Designing a minibinder against an archaeal J domain-containing protein

The site on this archaeal J domain-containing protein posed a problem of mixed chemistry. It was mostly helical and rich in lysine and arginine, with small, nonpolar and aromatic side chains among them. A minibinder had to bury enough surface to hold its place without stripping water from charged groups and leaving them unpaired.

Target sequence: MEQNIEVNGNKIFLKISPYSARLSIATYKRKAIDALAKIGIEQRYIDIQFGGGSGFRENSWAEMSWIVNGQEHKYRCDSQTKDVDNVAAIAQVIAQDSKAVRRGLKSFGQVMNQFRLDAPGTTPHQKTAREIIGVESYVNDMAYITFQYKQRAKELHPDSQNGDKEAMQKLNEALAELHKELNGDL

Starting binder, 67 residues: NKKIKIYIKLTKIFIIIMEYLQNKLLDYLYKKMGDGDDDEDKAYDIVLKIGKYMEKKFEKFLKKILS

Predicted structure:
Amino acid sequence: MEQNIEVNGNKIFLKISPYSARLSIATYKRKAIDALAKIGIEQRYIDIQFGGGSGFRENSWAEMSWIVNGQEHKYRCDSQTKDVDNVAAIAQVIAQDSKAVRRGLKSFGQVMNQFRLDAPGTTPHQKTAREIIGVESYVNDMAYITFQYKQRAKELHPDSQNGDKEAMQKLNEALAELHKELNGDL
Amino acid sequence: NKKIKIYIKLTKIFIIIMEYLQNKLLDYLYKKMGDGDDDEDKAYDIVLKIGKYMEKKFEKFLKKILS
């Protein structure tokens, strides 16, 4: 079954097994770990957790994390009702991105930025582009970013009571920076 | 109920066996087919198809034992 799902605020096209007959969680974990290993990430820095089920929660979740150059990266999926299907979604997305890196269709940095936790690696004495626009550090959906930019631009417009040309210029620069970051080398 | 306990126990054993077999089959298929991206996708598809077949056989086995 093919569907669009949302992971870390990104809409991703995915093939997911539609039935109970599927690979085990251990096999999907292996697929995800092998995919990152093929692009140079050591297995000892990779962790996959999952939870939820019949007890406390209706829906389950899965979360993969890894470390590259001291920066944490995370990929969470809770769009599926079964834990194995959430792990499968992670494994398939990671495998697709690993293939794209190995085939030269995406850079390693482009893929890692998609999953980076945007806190400890951000320069603490200056606001990030995401902070300037007013979105969370994990947001990578350019359409959502553009929407928030437009809302901020209305507040900062020179015709408003609190208009600020310098802040408006910084806002424009932040949007351009995110366009460059998220679209990569076009 | 004794039948329910047997069902649960057999299902847990089946899951453990399936996890082991899936990983061993992948190791075998990688050796035989290579580790290219298309070969990897084919290997996982084969393992999935075999898993579906074995699950159907296990369900028939459970019906026979617990009927």

All structures and outcomes here were computed by a prediction model, and real binding may differ. The starting binder had no reliably predicted placement on the target. Each mutant was made from the best design so far and compared with it, and substitutions were carried forward only where stated.

Changing binder aspartate 27 to proline, in the first helix, ranked worse. Neither version docked convincingly, so contacts could not explain the result, although proline lacks the backbone hydrogen that a helix normally needs.

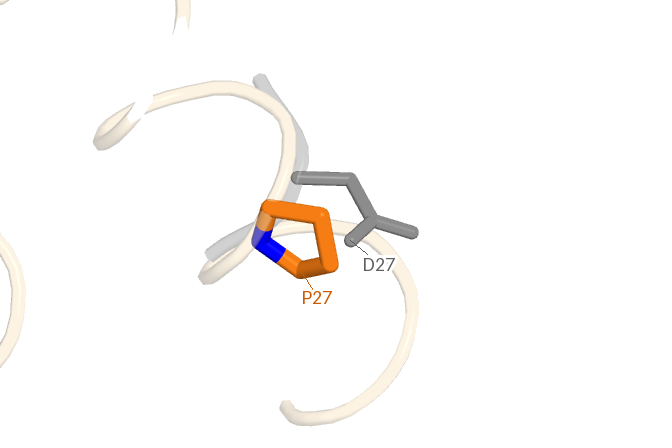
Aspartate 27 to proline, with the old binder overlaid on the new pose, the old side chain gray and the new one orange, and no target residues (blue elsewhere) near enough to draw. Only one of the repeated predictions is pictured each time, with dashes for its possible hydrogen bonds; only those that persist from model to model count as bonds in the text.

Aspartate 27 to tyrosine, together with tyrosine 44 to alanine in the second helix, was also expected to hurt. The binder still had no dependable placement, and the effects of the two substitutions could not be separated.

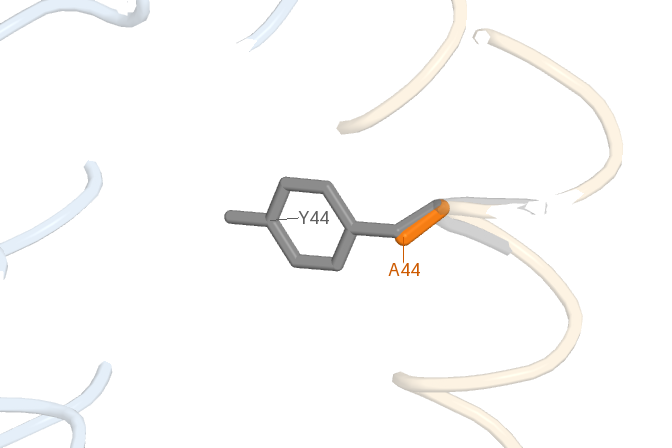
Tyrosine 44 to alanine, with the old binder overlaid and no target residue close enough to show.

Aspartate 41 to glutamine, in the second helix, was inferior by the score. Removing a negative charge may have been unhelpful against so basic a site, but the docking remained too uncertain to say.

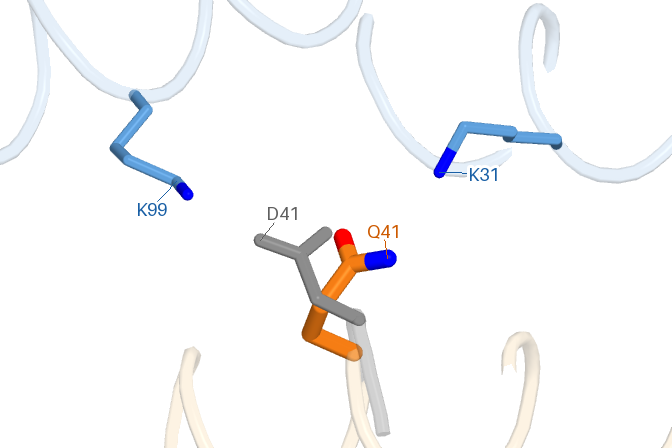
Aspartate 41 to glutamine, with target Lys31 and Lys99.

With glutamine 22 to methionine, in the first helix, predicted binding was far stronger. The binder now settled into a credible pose, with its Met22 against target Leu23. Replacing a polar amide with a nonpolar side chain plausibly gave that leucine a partner to be buried against. This mutant became the best design so far.

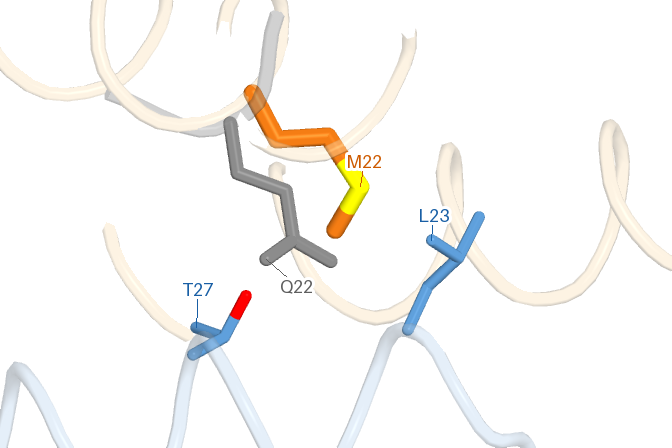
Glutamine 22 to methionine, with the old binder overlaid, beside target Leu23 and Thr27.

Aspartate 27 to tyrosine combined with glutamate 40 to aspartate ranked far worse. Binder Asp27 had formed a salt bridge with target Arg30, and Glu40, in the second helix, had rested against and paired with target Lys38. The mutant no longer docked reliably. One substitution removed a charge and the other shortened a charge's reach, and either could have been responsible.

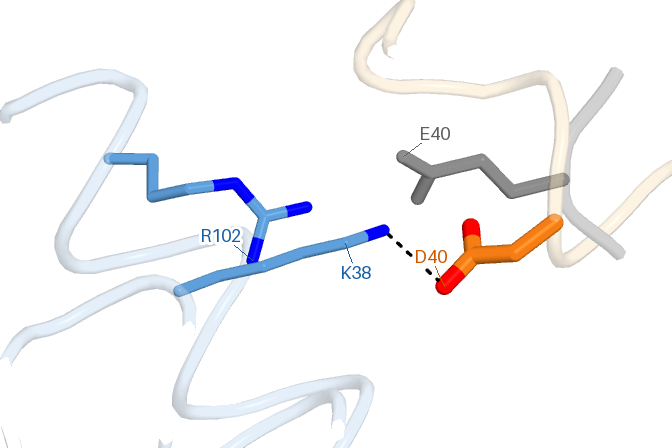
Glutamate 40 to aspartate, with target Lys38 and Arg102.

Predicted affinity decreased with phenylalanine 14 to leucine plus tyrosine 44 to glutamine. In the first helix, binder Phe14 had lain against target Leu23, whereas Leu14 made no lasting contact. Binder Tyr44 had packed against target Lys31 and hydrogen-bonded to Asp34, while Gln44 bonded to the backbone of target Ala21 in a different pose. The aromatic rings may have helped fix the binder's orientation, though neither was tested alone.

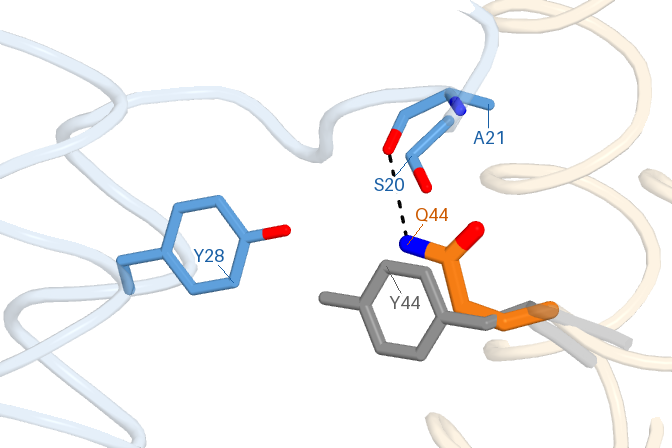
Tyrosine 44 to glutamine, with the old binder overlaid, near target Ser20, Ala21 and Tyr28.

Methionine 22 to leucine was expected to help, and it was carried forward. Binder Leu22 kept the contact with target Leu23, and binder Tyr44 gained packing against target Arg30. Leucine is just as suited to a nonpolar partner and is less flexible than methionine, so it may have made a better-defined fit.

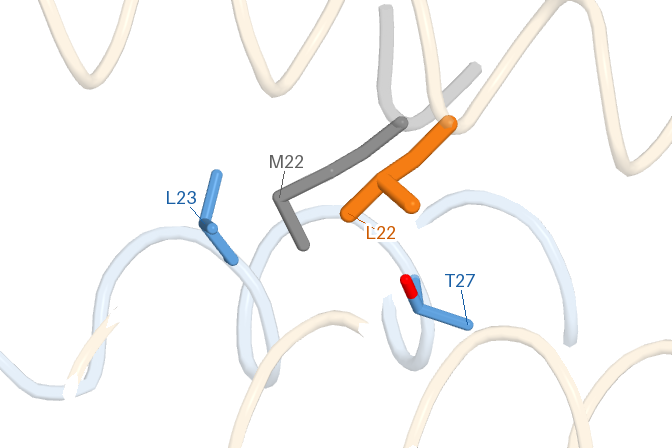
Methionine 22 to leucine, with target Leu23 and Thr27.

Lysine 52 to asparagine, in the second helix, left the ranking about the same and was not kept. The lysine had only grazed target Ser24, and the asparagine hydrogen-bonded to it. Binder Tyr44 meanwhile lost its packing against target Arg30, perhaps offsetting the new bond.

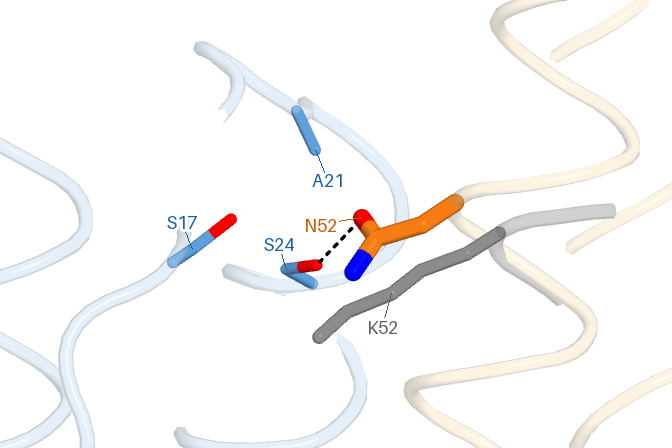
Lysine 52 to asparagine, with target Ser17, Ala21 and Ser24.

Asparagine 23 to aspartate with tyrosine 30 to phenylalanine, both in the first helix, was superior by the score, and both were retained. Binder Asn23 had only brushed target Arg30, but Asp23 formed a salt bridge with it. Binder Phe30 stayed in light contact with target Arg30 and Asp34, without the tyrosine's faint touch on Lys38. Packing of binder Glu40 against target Lys38 and of binder Tyr44 against target Arg30 was lost. The new charge pair was a plausible source of the gain, but no mutant isolated it.

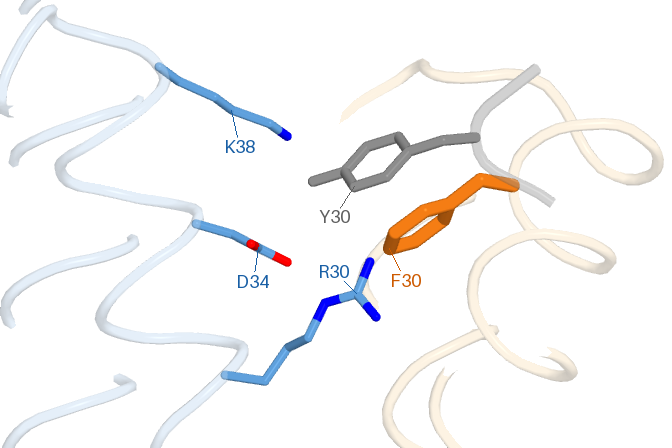
Tyrosine 30 to phenylalanine, with target Arg30, Asp34 and Lys38.

Predicted binding was weaker for aspartate 35 to glycine together with leucine 48 to phenylalanine. Binder position 35, in the connecting loop, had no persistent target contact in either form. In the second helix, Phe48 met target Ser24, Thr27 and Tyr28 just as the leucine had. The pose shifted, however, and binder Asp41 lost its salt bridge with target Lys31, although binder Asp23 gained packing against target Arg30. Either the bulkier ring or a looser, less acidic loop could have caused this.

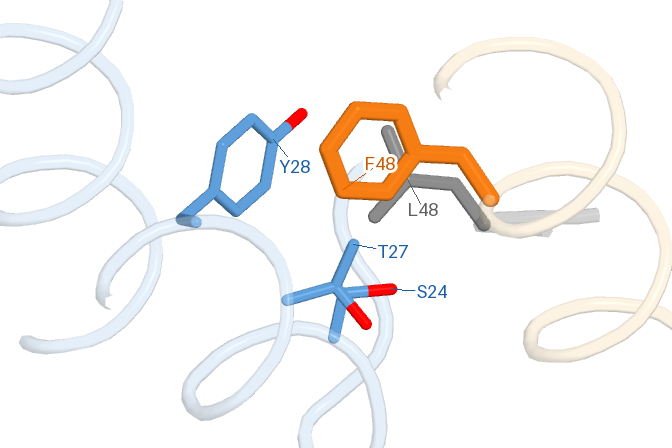
Leucine 48 to phenylalanine, with target Ser24, Thr27 and Tyr28.

Isoleucine 15 to valine, in the first helix, made little difference to the score. The isoleucine had reached target Arg22 and Leu23, and the shorter valine reached only Arg22. Other binder side chains around that leucine may have made the lost contact dispensable.

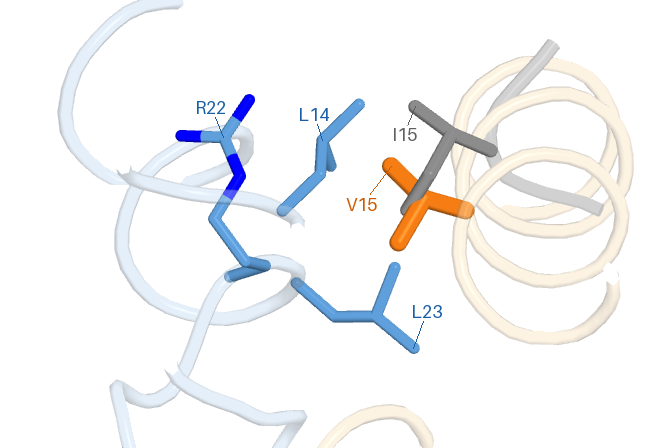
Isoleucine 15 to valine, with target Leu14, Arg22 and Leu23.

Pairing lysine 9 to isoleucine with lysine 52 to asparagine left predicted affinity essentially unchanged. Binder position 9, in the first helix, made no sustained contact before or after. Binder Asn52 again hydrogen-bonded to target Ser24, but the pose moved and binder Val47 lost its packing against target Thr27.

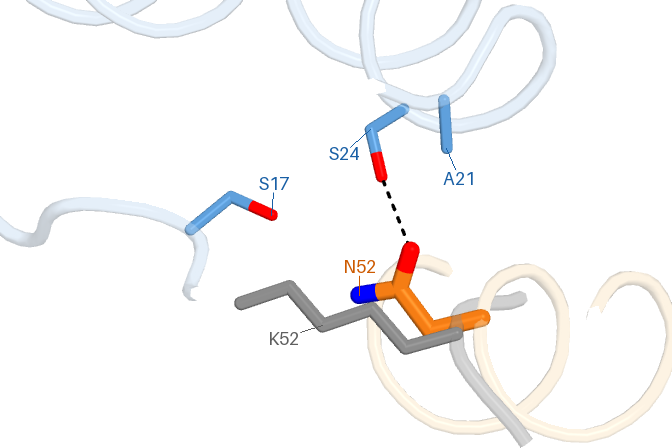
Lysine 52 to asparagine, shown with target Ser17, Ala21 and Ser24.

Leucine 66 to tyrosine, at the end of the second helix, ranked about level. The leucine had scarcely reached target Ile5 and the tyrosine held no regular contact, so there was probably little to lose.

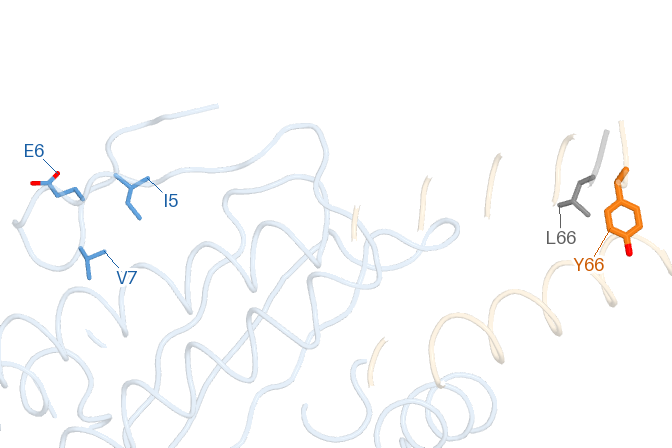
Leucine 66 to tyrosine, with target Ile5, Glu6 and Val7.

Serine 67 to glutamine was expected neither to help nor to hurt. This terminal binder residue did not engage the target consistently in either form.

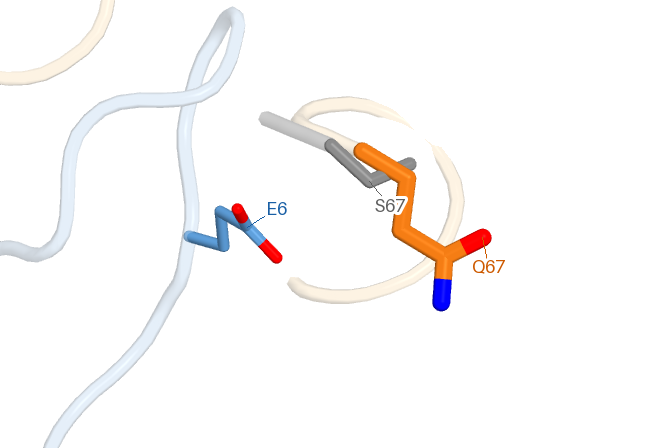
Serine 67 to glutamine, with target Glu6.

Leucine 26 to phenylalanine, in the first helix, caused a large decrease in predicted affinity. Binder Leu26 had packed against target Arg30, but Phe26 lay against target Leu23 and Thr27 in a shifted pose. Binder Glu19 gained packing and binder Asp23 gained hydrogen bonds, all with target Ser24. Against that, binder Phe14 and Ile15 both left target Leu23, and Ile15 also left target Arg22. The larger ring appeared to displace the helix, and the new contacts did not make up for the disturbed nonpolar cluster.

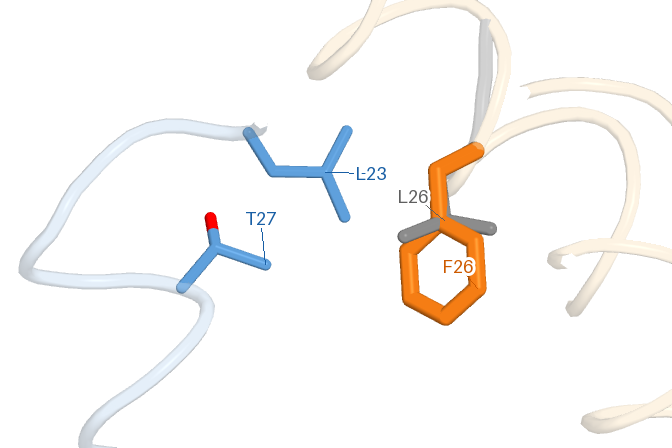
Leucine 26 to phenylalanine, with the old binder overlaid, beside target Leu23 and Thr27.

Aspartate 45 to asparagine with lysine 52 to asparagine ranked better and became the best design so far. In the second helix, Asp45 had made no stable contact, while Asn45 lightly touched target Tyr19. The pose shifted, and binder Asn52 now packed against target Tyr19 and Ala21 and hydrogen-bonded to Ser24 and the backbone of Ser20 and Ala21. Binder Lys49 also came to rest on target Tyr19. Since Asn52 had brought no gain in earlier mutants, Asn45 may have let the helix approach this target loop, where an amide could both donate and accept hydrogen bonds. Asn45 was never tried alone.

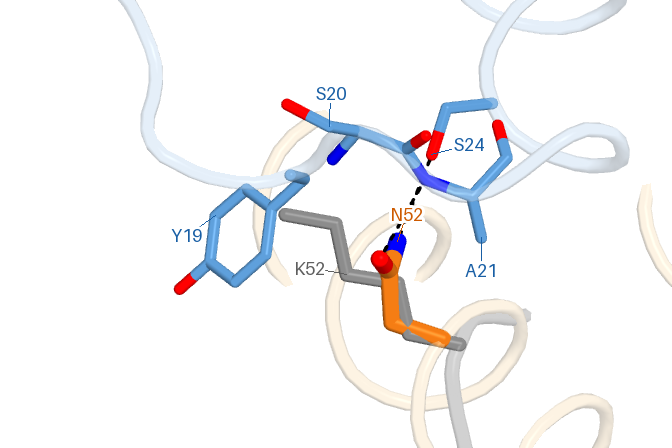
Lysine 52 to asparagine, with target Tyr19, Ser20, Ala21 and Ser24.

Asparagine 52 to phenylalanine was expected to hurt. The ring could not replace the amide's hydrogen bonds and found no steady partner. As the pose shifted, binder Leu48 and Lys49 lost their packing against target Tyr19, and binder Glu55 lost its packing against target Arg22. This suggested that Asn52 had helped hold its neighbors in place.

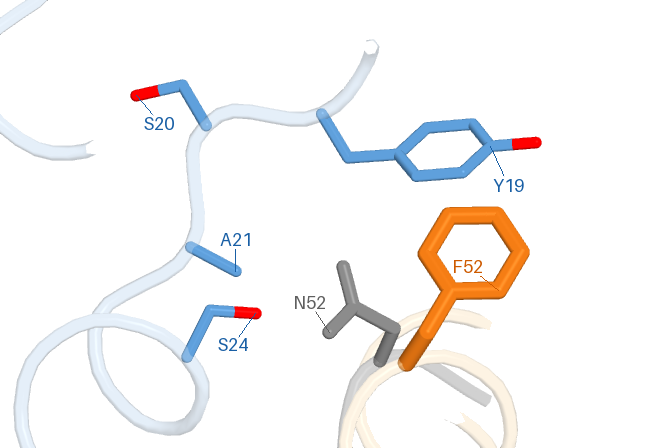
Asparagine 52 to phenylalanine, with target Tyr19, Ser20, Ala21 and Ser24.

Leucine 48 to asparagine plus asparagine 52 to threonine gave weaker predicted binding. Binder Leu48 had covered target Tyr19, Ser24, Thr27 and Tyr28, whereas Asn48 offered only a hydrogen bond to Ser24. Binder Thr52 merely skimmed target Tyr19 and Ser24, and binder Lys49 left target Tyr19. Nonpolar packing and backbone hydrogen bonds disappeared together, so the cost could not be assigned to either substitution.

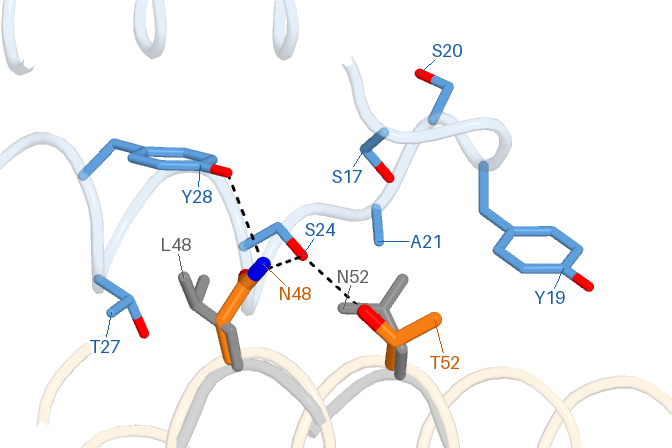
Leucine 48 to asparagine and asparagine 52 to threonine, with target residues including Tyr19, Ser24, Thr27 and Tyr28.

The best design overall carried Leu22, Asp23, Phe30, Asn45 and Asn52. It ranked far better than the start, and its interface was predicted with confidence.

Final binder: NKKIKIYIKLTKIFIIIMEYLLDKLLDYLFKKMGDGDDDEDKAYNIVLKIGNYMEKKFEKFLKKILS

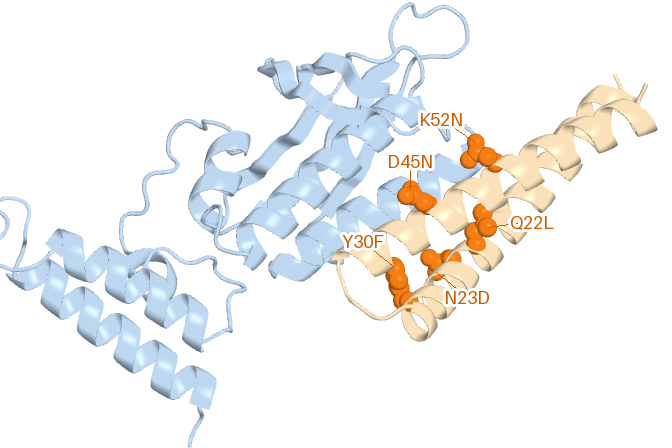
The final complex, with the target pale blue, the binder pale orange and the side chains that differ from the start as orange spheres.

The predictions favored a nonpolar cluster around target Leu23, made from binder Phe14, Ile15, Met18 and Leu22. Position 22 had the clearest evidence, with leucine preferred to methionine and methionine far ahead of glutamine. Leucine also suited binder position 26, against target Arg30, and position 48, against target Tyr19, Ser24, Thr27 and Tyr28. At the target's loop from Tyr19 to Ala21, the model favored binder Asn52 in the company of Asn45. Binder Tyr44 supplied both packing against target Lys31 and a hydrogen bond to target Asp34.

Around these contacts, the favored design met the target's basic residues with acids. Binder Asp23 and Asp27 paired with target Arg30, and binder Glu55 and Glu59 with target Arg22. Binder Asp37 paired with target Lys38, Arg102 and Arg103, binder Glu40 with target Lys38, and binder Asp41 with target Lys31 and Lys99. Most of these pairs were not tested individually.

The predictions argued against phenylalanine at binder positions 26 and 52. Less certainly, because the evidence came from paired substitutions or unreliable poses, they disfavored removing the acids at 27 and 41, shortening Glu40, losing the rings at 14 and 44, or making position 48 bulkier or polar. The substitutions tried at the binder's C-terminus offered no predicted gain.